Designing a minibinder against a DUF6894 protein

The binder covers a surface of helix and loop on a DUF6894 domain-containing protein from Sphingomonadaceae. Leucines and a valine supply hydrophobic patches there, with acidic side chains around them.

Target sequence: MPIYHFNVQDGVSLPDEVGHELPDLETAKREAVLLAGALIRELGADFWQGDEWRMCVTDHDGRQLFTLLFAGTMAGA

Starting binder, 94 residues: MKKRKKFELEKELASGVRFRLDLDLELEIKKDGSKEYTLTVYAEDIDTGDTATNRFKVKRGKRIVVPFRDSDGEYDAIKLPKKEINRIIDEVEN

This is the structural model for those sequences.
């Protein structure tokens, strides 16, 4: 099975050095959303104190496959 | 120059899940005087024995959220607030 690395950046770096064996890209996309949901939920109101939240999912060769981006913006200027 | 210090603490989530955390904080002071902190977090669910290990580049004033995937494939997350991060940074510098 392919290995996928779920690398998070939210003002601090959390590289996924071990990775996770998953059967296909569709599964990796679902897992990324589930993991992102858990992390952002725990972050809670602190989400607004940080930079944008980003998860970059790579294959075992380090090639970028897809990115999740969570960013809040205030209305107006 | 490198300094290193270990810490042990417990966290209880709102769900009632309890974790034992072993923290290993390494400080590297570079030639230009800048400081870089690498935190390794070993987490264990006290009731199940499930474990996870994560490594962060941490900074003063910045919280981290530690991912935890259990043996059933379900996700939890453990927040170390900025006060805790600042405290362990102070400890390794002493």
């Amino acid at each position: 099975m392919p290995i996928y690395h779920f690398n998070v950046q939210d003002g601090v770096s959390l590289p996924d050095e071990v990775g996770h064996e998953l059967p296909d890209l569709e599964t990796a996309k679902r897992e990324a959303v589930l993991l992102a949901g858990a992390l952002i939920r725990e972050l809670g109101a602190d989400f607004w104190q940080g930079d944008e939240w980003r998860m970059c999912v790579t294959d075992h060769d380090g090639r970028q496959l897809f990115t999740l981006l969570f960013a809040g913006t205030m209305a107006g200027a | 120059m490198k300094k290193r210090k270990k810490f042990e603490l417990e966290k209880e989530l709102a769900s009632g899940v309890r974790f034992r955390l072993d923290l290993d904080l390494e400080l590297e002071i570079k030639k230009d005087g800048s400081k870089e902190y690498t935190l390794t977090v070993y987490a264990e669910d006290i009731d199940t024995g499930d474990t996870a290990t994560n490594r962060f580049k941490v900074k003063r004033g910045k919280r981290i959220v530690v991912p935890f995937r259990d043996s059933d494939g379900e996700y939890d997350a453990i927040k170390l607030p900025k006060k805790e991060i600042n405290r362990i940074i102070d400890e390794v510098e002493n």

All structures and binding effects here are computed predictions, with no experimental measurement behind them. Each design makes one substitution in the template, the best binder so far, and is compared with it.

1. Q: Binder Lys62 sits in a loop against target Val12. What happens on changing lysine 62 to alanine? A: The substitution is predicted to diminish binding, so the starting binder remains the template. Ala62 makes no lasting contact, and binder Pro67 loses target Leu14. A methyl group is probably too short to replace the lysine.

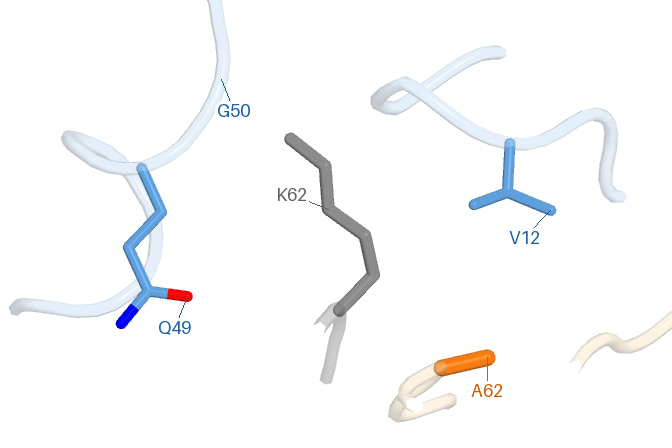
Lysine 62 to alanine near target Val12, Gln49 and Gly50, with the old side chain gray, the new one orange and target residues blue. Dashes in these pictures mark polar contacts in a single prediction; the text counts only contacts that most of the models share.

2. Q: Binder Leu13, in strand 1, has no lasting contact with the target. What about leucine 13 to alanine? A: This is predicted to boost binding and becomes the template. Ala13 grazes target Glu42, and binder Ala14 gains a backbone hydrogen bond to that glutamate. Less bulk may let this segment approach the helix, although binder Lys57 loses its backbone bond to target Ser13 and binder Arg69 its salt bridge to target Glu31.

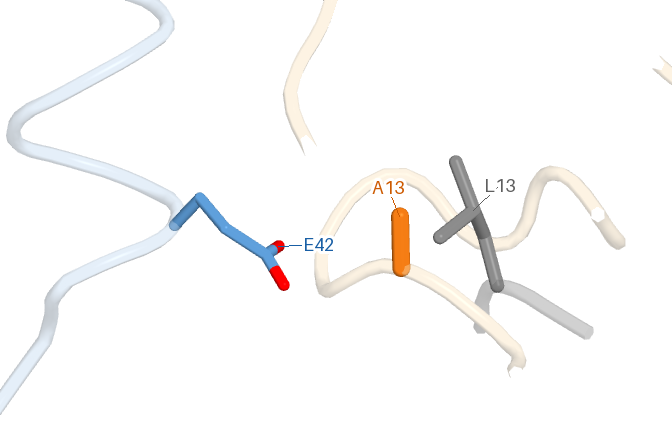
Leucine 13 to alanine, with target Glu42.

3. Q: Binder Ala14 hydrogen-bonds to target Glu42 through its loop backbone. How does alanine 14 to leucine fare? A: Predicted binding is essentially unchanged, and the template stays. Leu14 in the binder keeps the bond and also rests against Glu42, but hydrophobic contact with a charged residue apparently adds little.

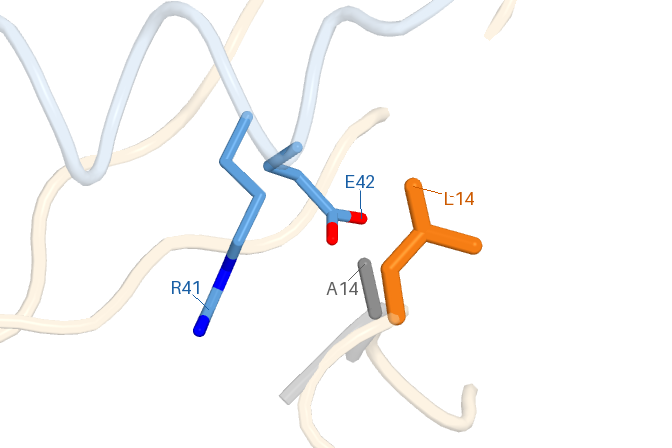
Alanine 14 to leucine, beside target Arg41 and Glu42.

4. Q: In strand 5, binder Pro67 lies against target Leu39 and, in this comparison, Leu14. What follows from proline 67 to methionine? A: Binding is predicted to diminish, and proline stays. Met67 touches both leucines and reaches target Leu35 too, so the contacts do not explain the loss. Proline's rigid ring may help shape the strand.

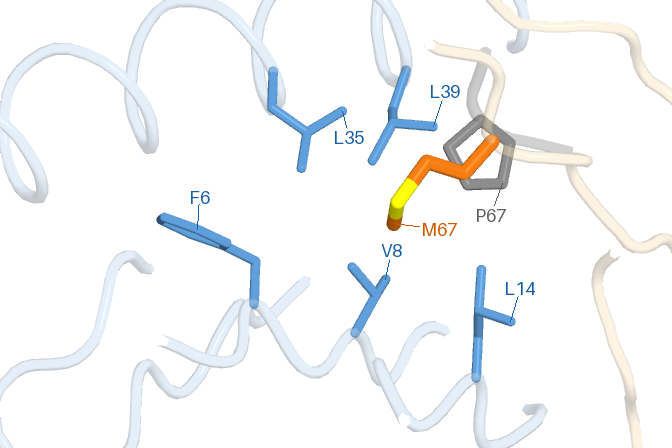
Proline 67 to methionine, among target Phe6, Val8, Leu14, Leu35 and Leu39.

5. Q: Binder Lys79, in strand 6, touches target Glu42 and Asp46, with a backbone hydrogen bond to the former and a salt bridge to the latter. What does lysine 79 to tyrosine do? A: A predicted boost in binding makes this the template. Tyr79 lies against target Glu42, Leu43 and Asp46 and hydrogen-bonds to Asp46. Its ring probably suits this mixed surface, covering the leucine while keeping a polar link. Elsewhere, binder Lys59 meets target Val12 as binder Ile64 leaves it, binder Pro67 loses target Leu14, and binder Asp76 comes near target Glu42.

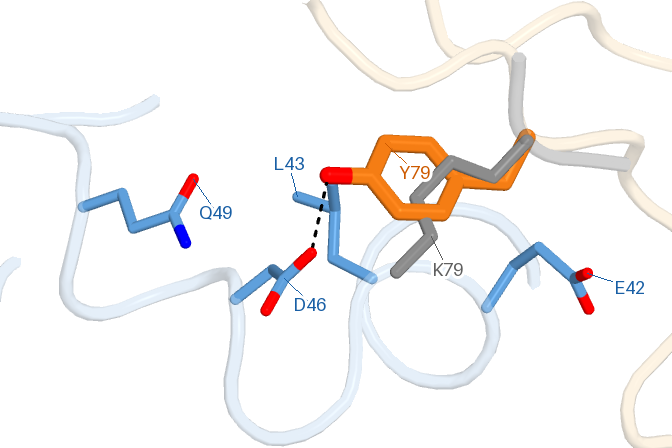
Lysine 79 to tyrosine, with target Glu42, Leu43, Asp46 and Gln49.

6. Q: Binder Asp76, in strand 6, sits near the likewise negative target Glu42. What comes of aspartate 76 to isoleucine? A: The design is predicted to diminish binding and is set aside. Ile76 only brushes target Ala38. Removing the like-charge pairing does not pay, perhaps because a hydrophobic side chain finds little to bury itself against here.

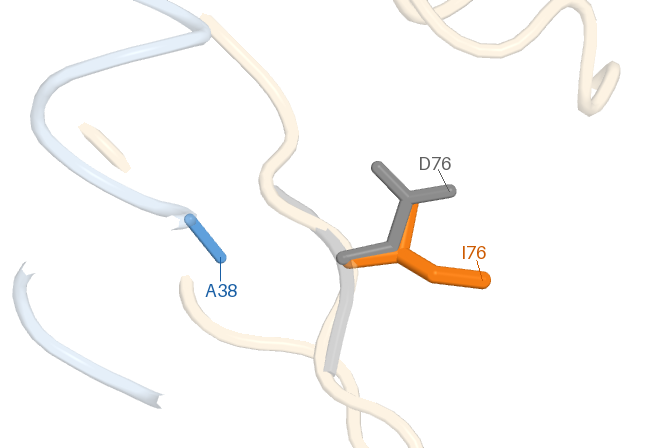
Aspartate 76 to isoleucine, near target Ala38.

7. Q: Binder Val65, in strand 5, contacts target Leu39 and Leu43. What is the effect of valine 65 to isoleucine? A: Isoleucine is predicted to boost binding and enters the template. It keeps both leucines and reaches target Glu42, though binder Pro67 loses target Leu39. The extra carbon plausibly fills space against the helix while preserving the branched shape that strands favor.

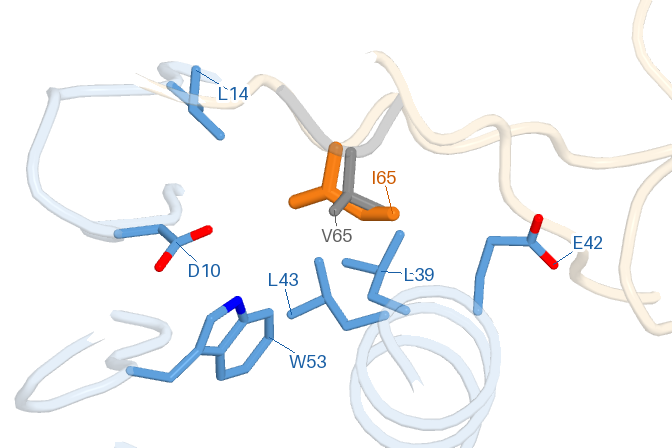
Valine 65 to isoleucine, with target residues including Leu39, Glu42 and Leu43.

8. Q: Binder Glu12, in strand 1, just grazes target Glu42. How about glutamate 12 to tyrosine? A: Predicted binding diminishes sharply, so the template stands. Tyr12 also only grazes Glu42, while binder Lys62 gains contact with target Gly11. These small shifts leave the large loss unexplained.

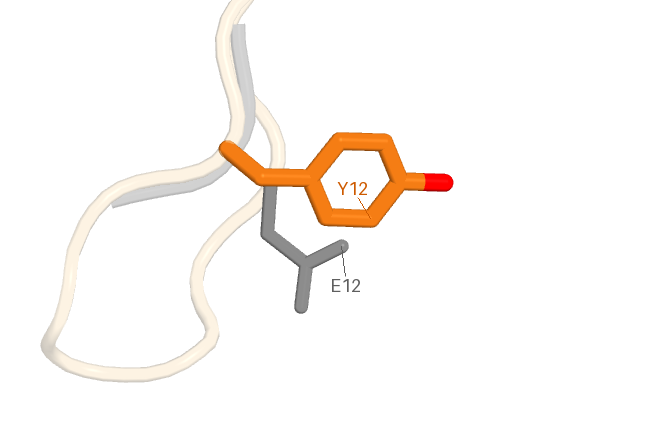
Glutamate 12 to tyrosine, with no target residue close enough to be drawn.

9. Q: Binder Lys62 still leans on target Val12. What happens with lysine 62 to glutamine? A: This is predicted to diminish binding greatly and is dropped. Gln62 keeps the Val12 contact and binder Asp76 gains a salt bridge to target Arg41, but binder Ile64 loses target Leu14 and binder Ile65 loses target Glu42. Lysine's charge may matter on this acidic target, beyond simply reaching Val12.

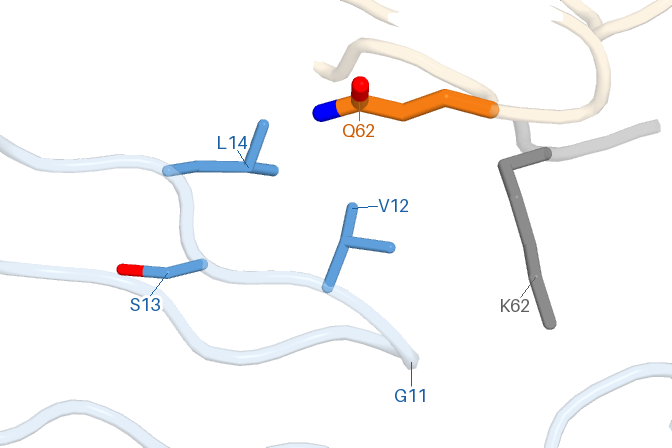
Lysine 62 to glutamine, beside target Gly11, Val12, Ser13 and Leu14.

10. Q: Binder Arg63, in a loop, forms a salt bridge with target Asp10, touches target Leu43 and hydrogen-bonds to the backbone of target Asp46. What about arginine 63 to lysine? A: Binding is predicted to diminish steeply, and arginine stays. Lys63 retains the salt bridge and the leucine contact but loses the Asp46 bond, while binder Tyr79 gains a backbone bond to target Glu42. Arginine's broad guanidinium group can probably link separate partners as lysine's amine cannot.

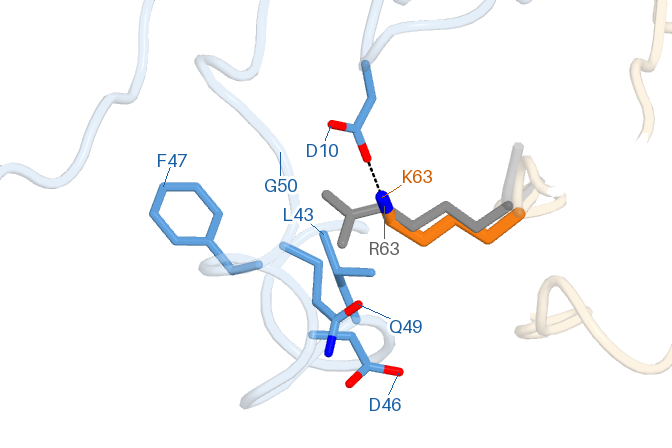
Arginine 63 to lysine, with target residues including Asp10, Leu43 and Asp46.

11. Q: Binder Ile64, in strand 5, rests on target Leu14. How does isoleucine 64 to leucine compare? A: Predicted binding holds about level, and the template is kept. Leu64 makes the same contact, suggesting that either hydrophobic shape serves here.

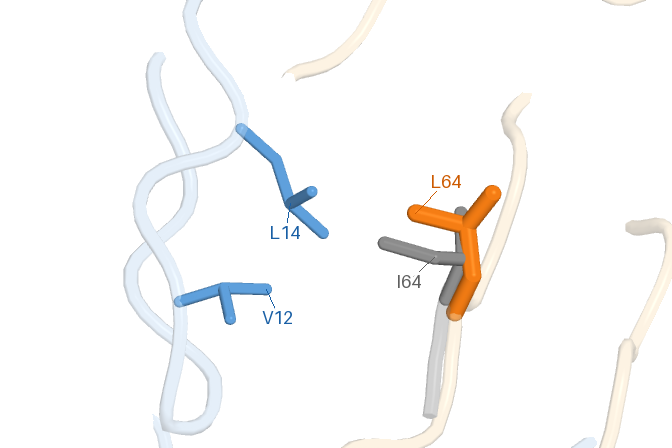
Isoleucine 64 to leucine, with target Val12 and Leu14.

12. Q: With binder Lys62 against target Val12, what follows from lysine 62 to glutamate? A: The substitution is predicted to diminish binding greatly and is not kept. Glu62 still touches Val12. As with glutamine, binder Asp76 pairs with target Arg41 and binder Ile64 loses target Leu14. Since the neutral amide also fares badly, losing the positive charge is a likelier shared cause than repulsion.

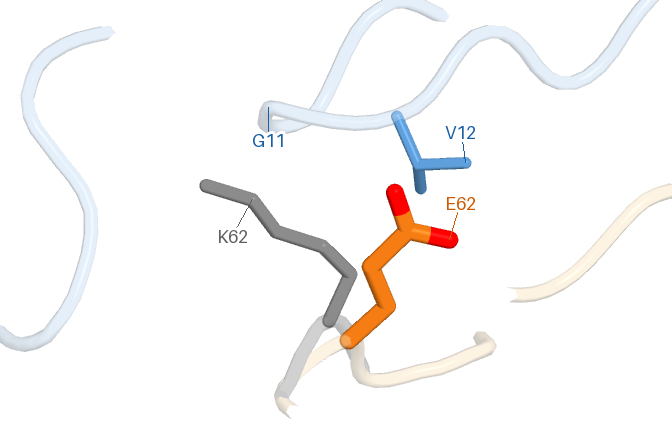
Lysine 62 to glutamate, near target Gly11 and Val12.

13. Q: Binder Ala14 has its backbone bond to target Glu42. What does alanine 14 to valine do? A: Valine is predicted to diminish binding markedly, so alanine remains. Val14 keeps the bond and touches Glu42, much as leucine does, but binder Arg69 loses its hydrogen bond and packing with target His20. Because the larger leucine is tolerated, branching next to the loop backbone may be the trouble.

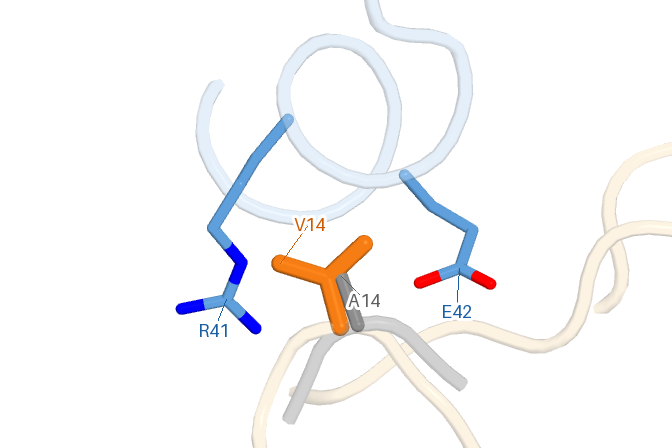
Alanine 14 to valine, beside target Arg41 and Glu42.

14. Q: Binder Tyr75, in strand 6, hydrogen-bonds to target Glu31 and lies against it and target Leu34 and Leu35. What comes of tyrosine 75 to lysine? A: Predicted binding diminishes sharply, leaving the template unchanged. Lys75 forms a salt bridge with Glu31 and touches both leucines, yet a flexible chain probably covers them less well than a flat ring.

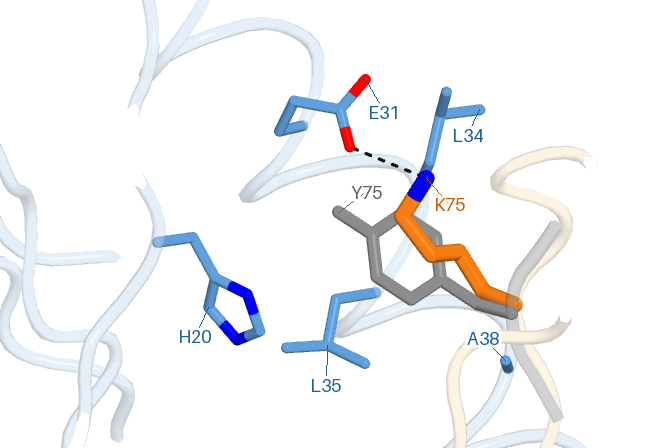
Tyrosine 75 to lysine, with target residues including Glu31, Leu34 and Leu35.

15. Q: Given those same Tyr75 contacts with target Glu31, Leu34 and Leu35, how does tyrosine 75 to methionine fare? A: It is predicted to diminish binding greatly, and tyrosine stays. Met75 touches the same residues but lacks the hydrogen bond. Taken with lysine, this suggests that the site favors a ring and a polar tip together.

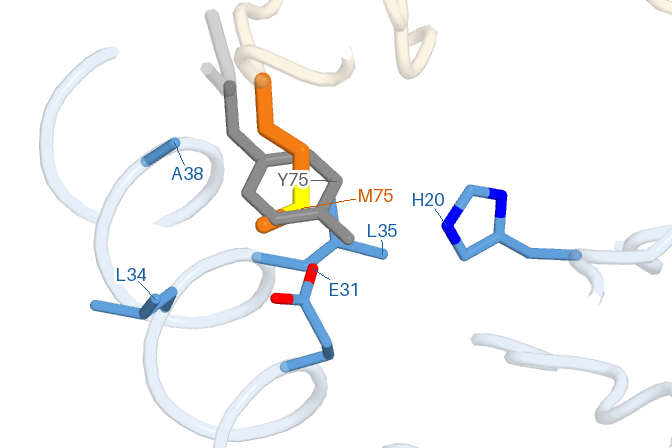
Tyrosine 75 to methionine, with target residues including Glu31, Leu34 and Leu35.

16. Q: Binder Lys62 contacts target Val12, a hydrophobic residue. What is the effect of lysine 62 to isoleucine? A: Binding is predicted to diminish, though less than with glutamine or glutamate, and lysine is retained. Ile62 touches Val12, but binder Phe56 loses target Leu14. Every replacement tried here removes the positive charge, which may be their common weakness, although Lys62 shows no salt bridge.

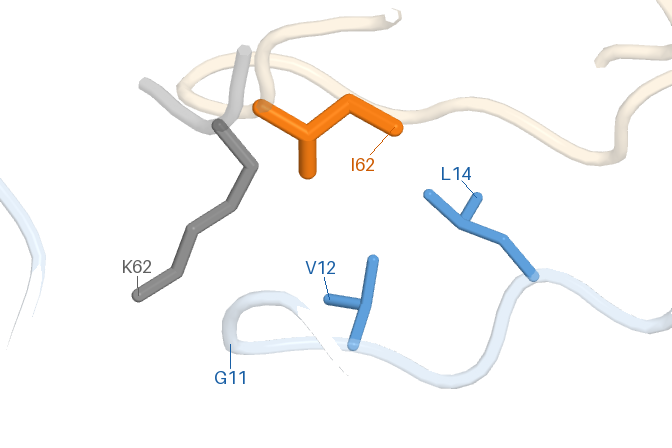
Lysine 62 to isoleucine, near target Gly11, Val12 and Leu14.

The best binder overall is design 7, carrying leucine 13 to alanine, lysine 79 to tyrosine and valine 65 to isoleucine. Together they are predicted to boost binding greatly over the start, with a confidently modelled interface.

Final sequence: MKKRKKFELEKEAASGVRFRLDLDLELEIKKDGSKEYTLTVYAEDIDTGDTATNRFKVKRGKRIIVPFRDSDGEYDAIYLPKKEINRIIDEVEN

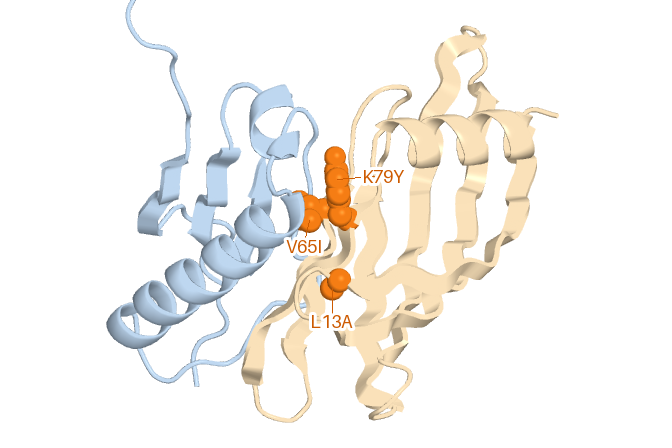
The final complex, with the target pale blue, the binder pale orange and side chains that differ from the start as orange spheres.

What does this target want from a binder? The predictions favor hydrophobic cover for its leucines: binder Ile65 and Ala77 over target Leu39, and binder Phe56 with isoleucine or leucine at 64 over target Leu14. Where leucines adjoin acidic residues, they favor tyrosine, at binder position 75 for target Glu31 and at 79 for target Asp46. The binder loop does best with lysine at 62 and with arginine at 63, linking target Asp10 to the Asp46 backbone, while binder Arg69 holds target His20. Alanine suits binder position 13, beside the backbone bond from position 14 to target Glu42.

The predictions argue against valine at binder position 14, tyrosine at 12, methionine at 67 and isoleucine at 76. They also discourage trading Arg63 or Tyr75 for side chains that reproduce only part of their chemistry, even when the contacts look much alike.